# Side-chain changes in a minibinder against a Parcubacteria STAS domain-containing protein

The target was a STAS domain-containing protein from the Parcubacteria group.

Target sequence: MNKPTSEIRGRVAVIKFARTTHLGDDTGELLNPVIDECSGTNLRHFVLDVADVGHLNPHGFAIILGALLRAQGVGGNLVLCNANDRIKQFLESAQAPRKLFNYESVEVAVGALS

Starting binder sequence: SSRRRRRERELQEEMEEQAKFVARMAKKFFKQNGGDDKDDLKKFFKFFLRNAPRDMRRALREAIEEVLEEEEEEQ

Co-folded model of the target and the binder:
Amino acid sequence: MNKPTSEIRGRVAVIKFARTTHLGDDTGELLNPVIDECSGTNLRHFVLDVADVGHLNPHGFAIILGALLRAQGVGGNLVLCNANDRIKQFLESAQAPRKLFNYESVEVAVGALS
Amino acid sequence: SSRRRRRERELQEEMEEQAKFVARMAKKFFKQNGGDDKDDLKKFFKFFLRNAPRDMRRALREAIEEVLEEEEEEQ
Repeated sequence: MNKPTSEIRGRVAVIKFARTTHLGDDTGELLNPVIDECSGTNLRHFVLDVADVGHLNPHGFAIILGALLRAQGVGGNLVLCNANDRIKQFLESAQAPRKLFNYESVEVAVGALS
Repeated sequence: SSRRRRRERELQEEMEEQAKFVARMAKKFFKQNGGDDKDDLKKFFKFFLRNAPRDMRRALREAIEEVLEEEEEEQ
């Protein structure tokens, strides 16, 4: 799996996952270094762009939740964007939309965190 | 200063509240993916803790213990 890319938009870091069938056990090895690099510049707000992700398994979801907790612990937030219908269904079944939001685009997500 | 101490307490309380919510949300997600086995749920939570941010692990461990106690009571 290729490494995610990142882009800073104002006070928000946008992290785009490379094309994959799912995010799972290795999600932390992909995500954490990018978040660490962005946090070194005092960024507290993150958009995870999952447009090219087919599915989240429970381990991938747990890693994303850990990243959410980290961002909230320093007064920021973390959201998703571009989730497909399968991912949306799993987020709804876990009542995740109350705390882990998914937006229809990177631009909407960045606006919500600005 | 007293403002810094108040903000630190507020962040700690928010962290504990979010840890409880997140632990319950992770359990629901795990069970929706066919995970009814209590041993598998415990293994999943060990994975979660091992990969959680270091400064969140105490709050997450406490929240997970509460969730597992609730699971045992349901049986």

Every structure and binding outcome described here came from computational prediction, not from measurement.

## M25Q+K28L+N33D

M25Q+K28L+N33D came out behind the starting sequence in the prediction. In the binder's first helix, M25 had rested against target F61, L65, A94 and A96, K28 had hydrogen-bonded to target Q95, and N33 had touched target P58. The candidate could not be placed reliably, so its new contacts were unknown. A polar glutamine on that hydrophobic patch was one plausible cost.

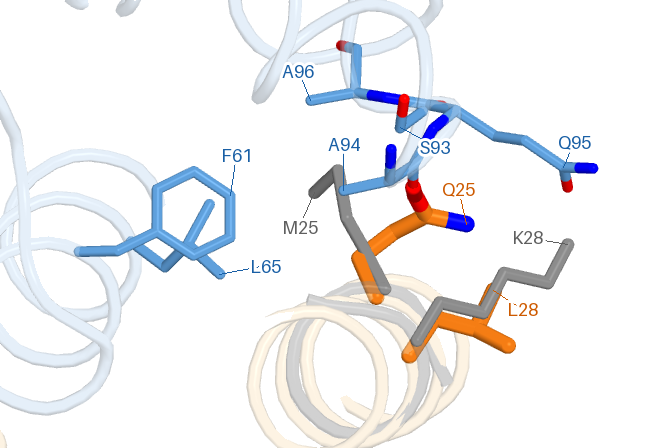
M25Q and K28L near target F61, L65, A94 and Q95, with old side chains gray, new ones orange and target residues blue. Dashes in these pictures mark polar contacts in a single prediction; a bond that most other predictions lack is treated as absent in the text.

## M25H+F29L+Q32S

M25H+F29L+Q32S was predicted to bind much more weakly than the parent sequence. Binder F29 had lain against target P58, F61, F90 and A94, and binder Q32 against target S93. No dependable arrangement emerged. A more polar ring at 25 and a smaller side chain at 29 may have eroded neighboring parts of one nonpolar surface.

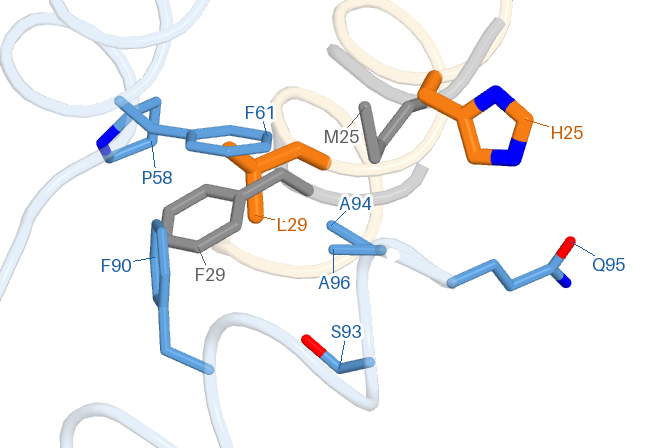
F29L and M25H beside target P58, F61, F90 and A94.

## V22A+K28L

With V22A+K28L, the modelled interaction got far weaker. Binder V22 had met target L65 and L69, which alanine would struggle to reach, and leucine at 28 could not keep the lysine's side-chain hydrogen bond. The binding geometry was uncertain, and the two effects could not be separated.

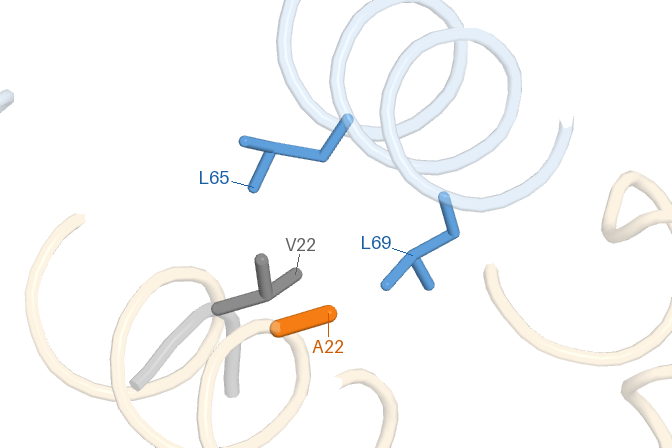
V22A with target L65 and L69.

## K28M+F29K

K28M+F29K was expected to reduce affinity sharply. Although its position on the target was unresolved, the chemistry suggested a reason: lysine brought a charge to where binder F29 had met the rings of target F61 and F90. Burying an unpaired charge is generally costly.

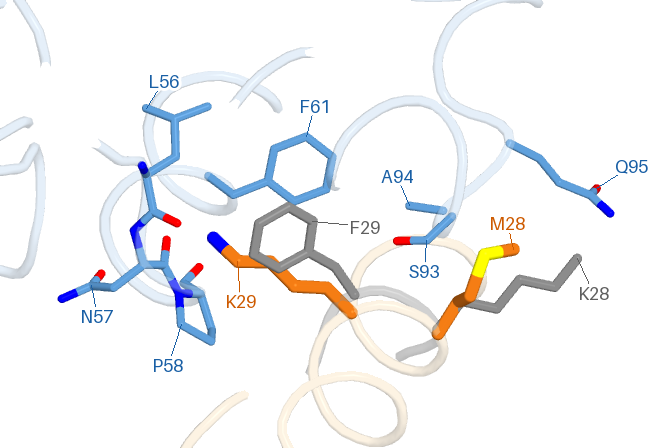
F29K and K28M, laid onto the parent sequence's pose, near target P58, F61, A94 and Q95.

## F21W+F29L

F21W+F29L was inferior to the parent sequence by the score. Binder F21, in the first helix, had leaned on target K99. Tryptophan added bulk there, while leucine again removed the ring at 29. Without a trustworthy model of the complex, either change could have been responsible.

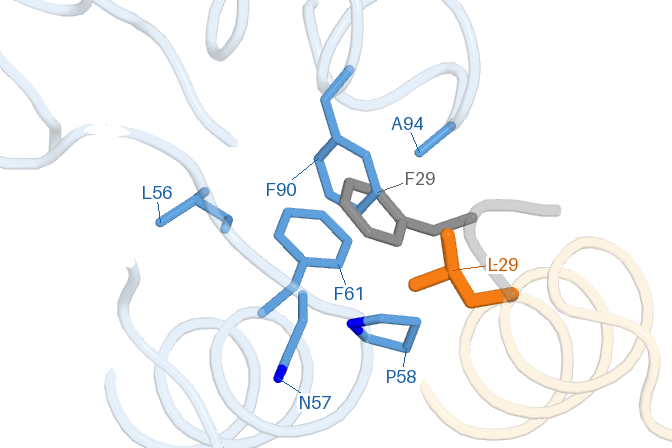
F29L among target P58, F61, F90 and A94.

## V22A+N33S+F48L

The prediction put V22A+N33S+F48L behind the parent sequence. Binder F48, in the second helix, had contacted target A62 and L65. All three changes made side chains smaller, possibly thinning the interface, but the complex was too uncertain to show which mattered.

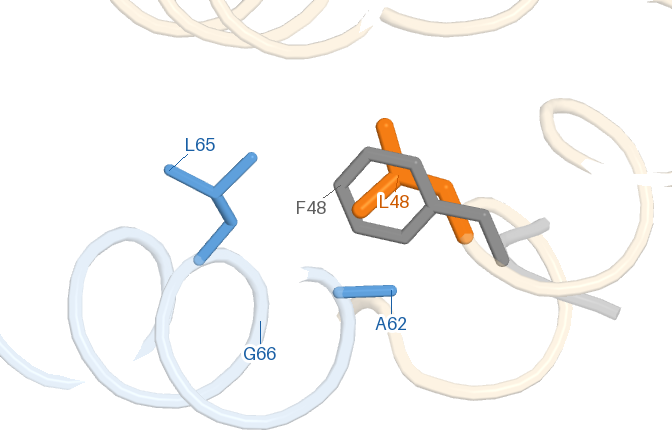
F48L next to target A62, L65 and G66.

## F44V+N51E

F44V+N51E was far inferior by the score. In the second helix, binder F44 had covered target P58, H59 and A62, and binder N51 had touched target I63. No clear binding mode was found. Valine may have been too short, or glutamate's charge poorly suited to a neighboring isoleucine.

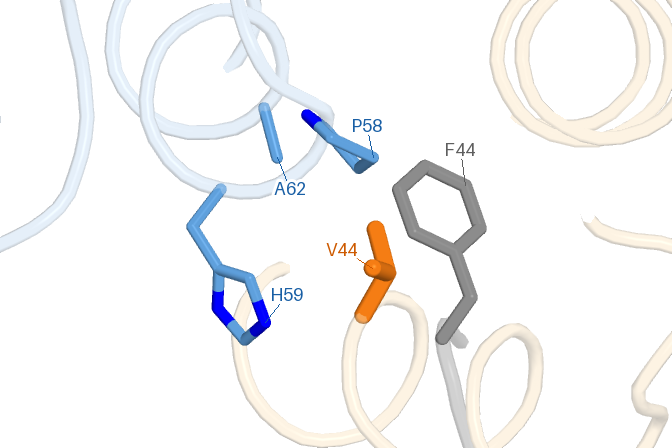
F44V facing target P58, H59 and A62.

## K28T+F29M+F47Y

Much weaker binding was predicted for K28T+F29M+F47Y, whose placement stayed in doubt. Binder F47, in the second helix, had sat against target D25, H59 and I63, and tyrosine added a hydroxyl there. Threonine is a poor helix former, and methionine at 29, though nonpolar, lacked phenylalanine's flat face. Any of these could have contributed.

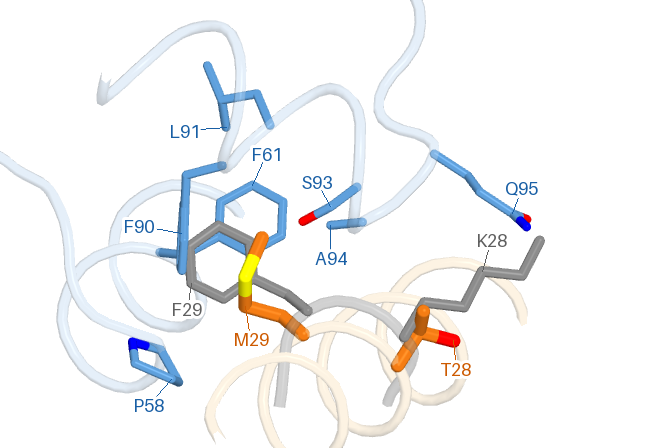
F29M and K28T near target P58, F61, F90 and Q95.

## M25E+K28L

M25E+K28L came out far behind in the prediction. New contacts could not be assigned, but glutamate put a negative charge where methionine had met target F61 and L65. Stripping water from that carboxylate would probably have been expensive.

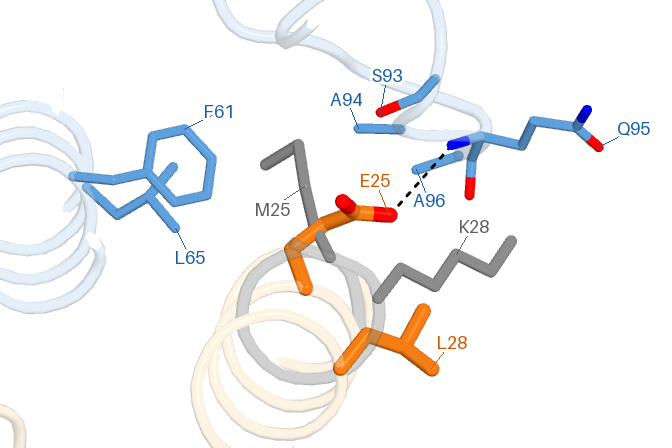
M25E and K28L with target F61, L65, A94 and Q95.

## V22A+F44L+E69A

The modelled interaction got much weaker with V22A+F44L+E69A, and no convincing complex formed. Binder E69, in the third helix, had made no lasting target contact, so suspicion fell on the two smaller interface side chains. V22A had now appeared in several unfavorable candidates, though never alone.

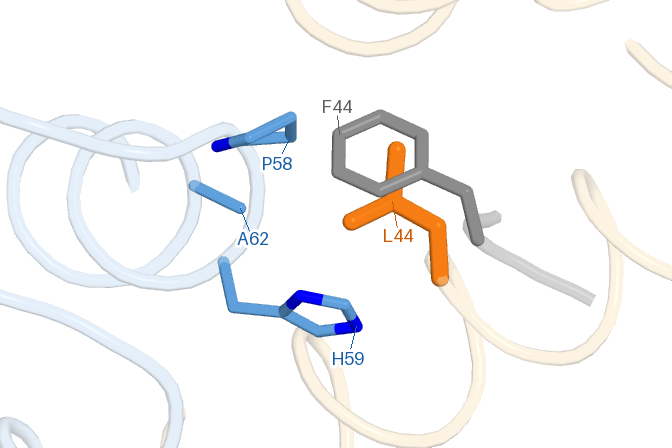
F44L alongside target P58, H59 and A62.

## F29V+N33L+F44Y

A large reduction in affinity was expected from F29V+N33L+F44Y. All three original binder residues had touched target P58, so the candidate reshaped much of that proline's surroundings. How it would sit was unclear, but valine at 29 seemed unlikely to span the surface that phenylalanine had covered.

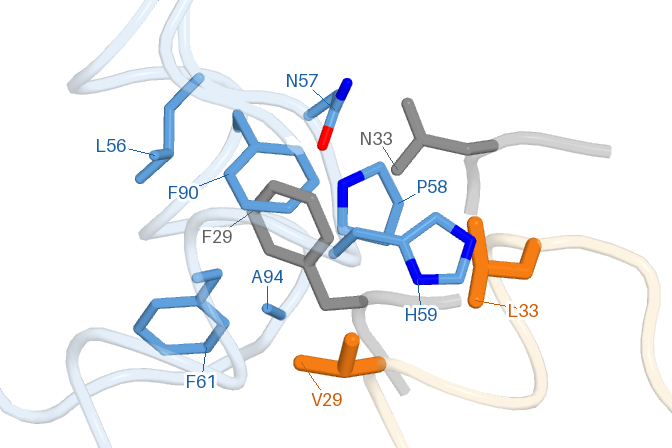
F29V and N33L around target P58, F61 and F90.

## K28L+F48L

K28L+F48L was predicted to bind much more tightly and became the parent sequence. Binder L28 gave up the lysine's contacts with target A94 and Q95 and settled against F90, a suitable partner for a nonpolar side chain. Binder L48 kept target A62 but no longer reached L65.

The neighbors shifted too. Binder M25 exchanged target L65 for F90, binder F47 gained target A62, and binder P53 gained target L69. Binder F29 and Q32 lost target A94 and S93, respectively. Better packing around F90 may have explained the gain, although neither change was tried alone. Both had appeared in weaker candidates, which showed how an outcome could depend on the accompanying changes.

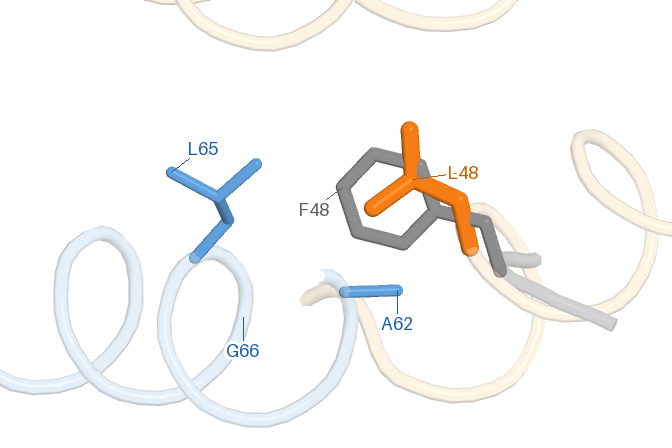
F48L next to target A62, L65 and G66.

## A26L+L28I

A26L+L28I fell far behind the new parent sequence in the prediction, with no reliable placement. Binder A26, in the first helix, had only grazed target L65, and leucine may have crowded that space. Isoleucine at 28 branched closer to the backbone and might have fitted target F90 less well.

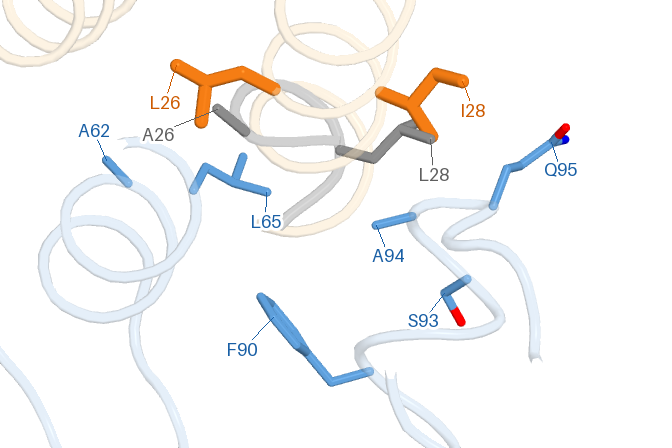
L28I and A26L near target A62, L65, F90 and A94.

## M25Q+N33D

For M25Q+N33D, the modelled interaction got far weaker. In the parent sequence, M25 lay against target F61, F90 and A94, and N33 against target P58. The candidate's own contacts were undetermined, but a polar amide again seemed a poor match for the target's phenylalanines.

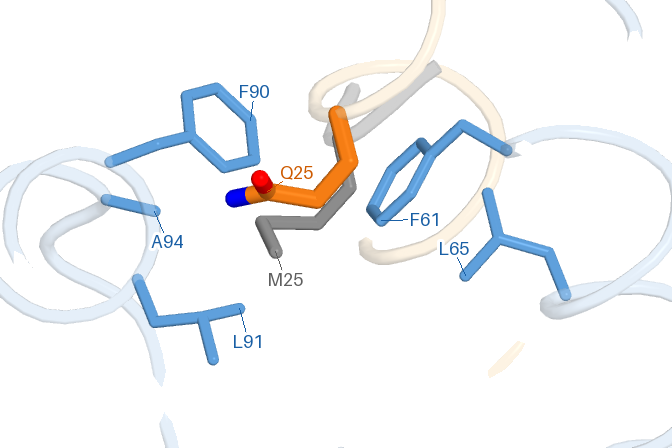
M25Q, laid onto the parent sequence's pose, near target F61, L65, F90 and A94.

## V22A+Q32A+N33D

V22A+Q32A+N33D was expected to reduce affinity greatly and gave no settled complex. Binder Q32 had only brushed target F90. Lost packing between binder V22 and target L65 and L69, or the new charge beside target P58, therefore seemed the likelier cause.

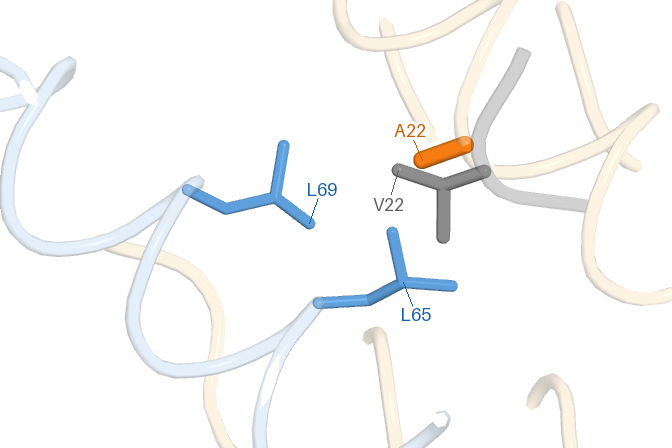
V22A with target L65 and L69.

## F44L+A52S+E73A

F44L+A52S+E73A was far superior by the score and was carried forward as the parent sequence. Binder L44 kept target P58 and H59 but lost A62. In a binder loop, S52 lightly touched target G66, L69 and R70, where alanine had just skimmed L69. Binder position 73, in the third helix, made no stable target contact before or after.

Elsewhere, binder F21 and M25 both gained target Q95, and M25 recovered L65. The smaller residue at 44 may have let the helices settle differently, but the contacts did not single out a cause. The result did suggest that 44 needed no aromatic ring in this setting.

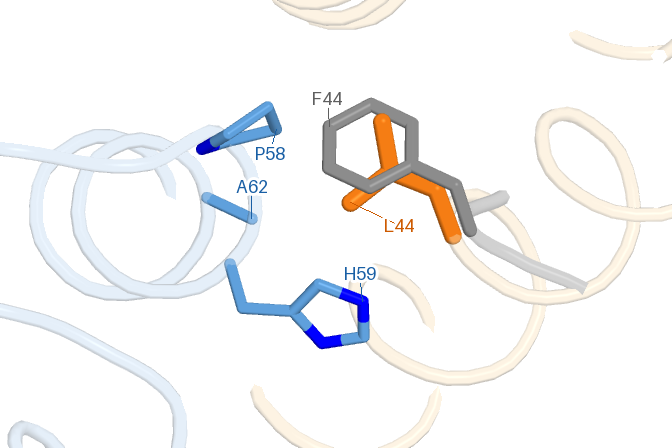
F44L alongside target P58, H59 and A62.

## M25Q+N33D+D36S

M25Q+N33D+D36S was predicted to bind far more weakly than the parent sequence. Binder Q25 kept target F61 and gained A96, but lost the methionine's contacts with L65, F90, A94 and Q95. Binder F21 also moved from target Q95 to A96.

Binder D33 stayed against target P58, hydrogen-bonding to H55 where asparagine had bonded to R86. Loop position 36 of the binder had no persistent target contact with either side chain. The reduced packing at 25 offered the clearest explanation, though a contribution from the other changes could not be excluded.

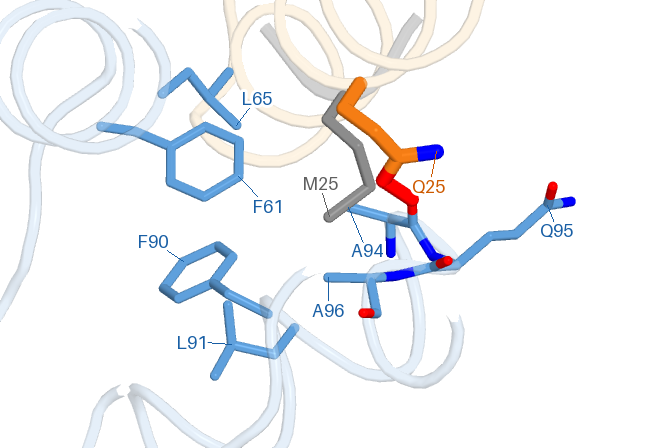
M25Q among target F61, L65, F90, A94, Q95 and A96.

## What the target favored in a binder

The best design overall carried K28L+F44L+F48L+A52S+E73A. It came out far ahead of the starting sequence in the prediction, with a confidently modelled interface.

Final binder sequence: SSRRRRRERELQEEMEEQAKFVARMAKLFFKQNGGDDKDDLKKLFKFLLRNSPRDMRRALREAIEEVLEEEEAEQ

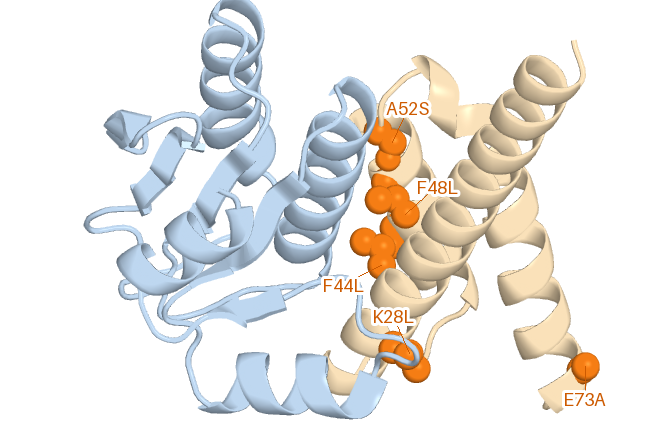
The whole final complex, with the target pale blue, the binder pale orange and side chains that differ from the start as orange spheres.

The predictions favored a nonpolar face on the binder's first helix. V22 met target L65 and L69, the flexible M25 spread across target F61, L65, F90 and A94, L28 lay on target F90 and A94, and the ring of F29 covered target P58, F61 and F90. Binder F21 extended this face to target Q95, K99 and L100.

On the second helix, leucine sufficed at 44 and 48, facing target P58, H59 and A62, while binder F47 reached target D25, H59, A62 and I63. Binder P53 rested on target L69 and R70. Polar contacts bordered this core: binder E17 formed a salt bridge with target K99, and binder Q18, N33 and the backbone of N51 hydrogen-bonded to target Q72, R86 and R70, respectively.

The predictions argued against polar or charged residues at binder position 25, alanine at 22, and the replacements tried for F29 and N33. Because every candidate combined changes, these were recurring patterns rather than isolated effects. Overall, the models favored keeping V22, M25, F29 and N33, together with leucines at 28, 44 and 48.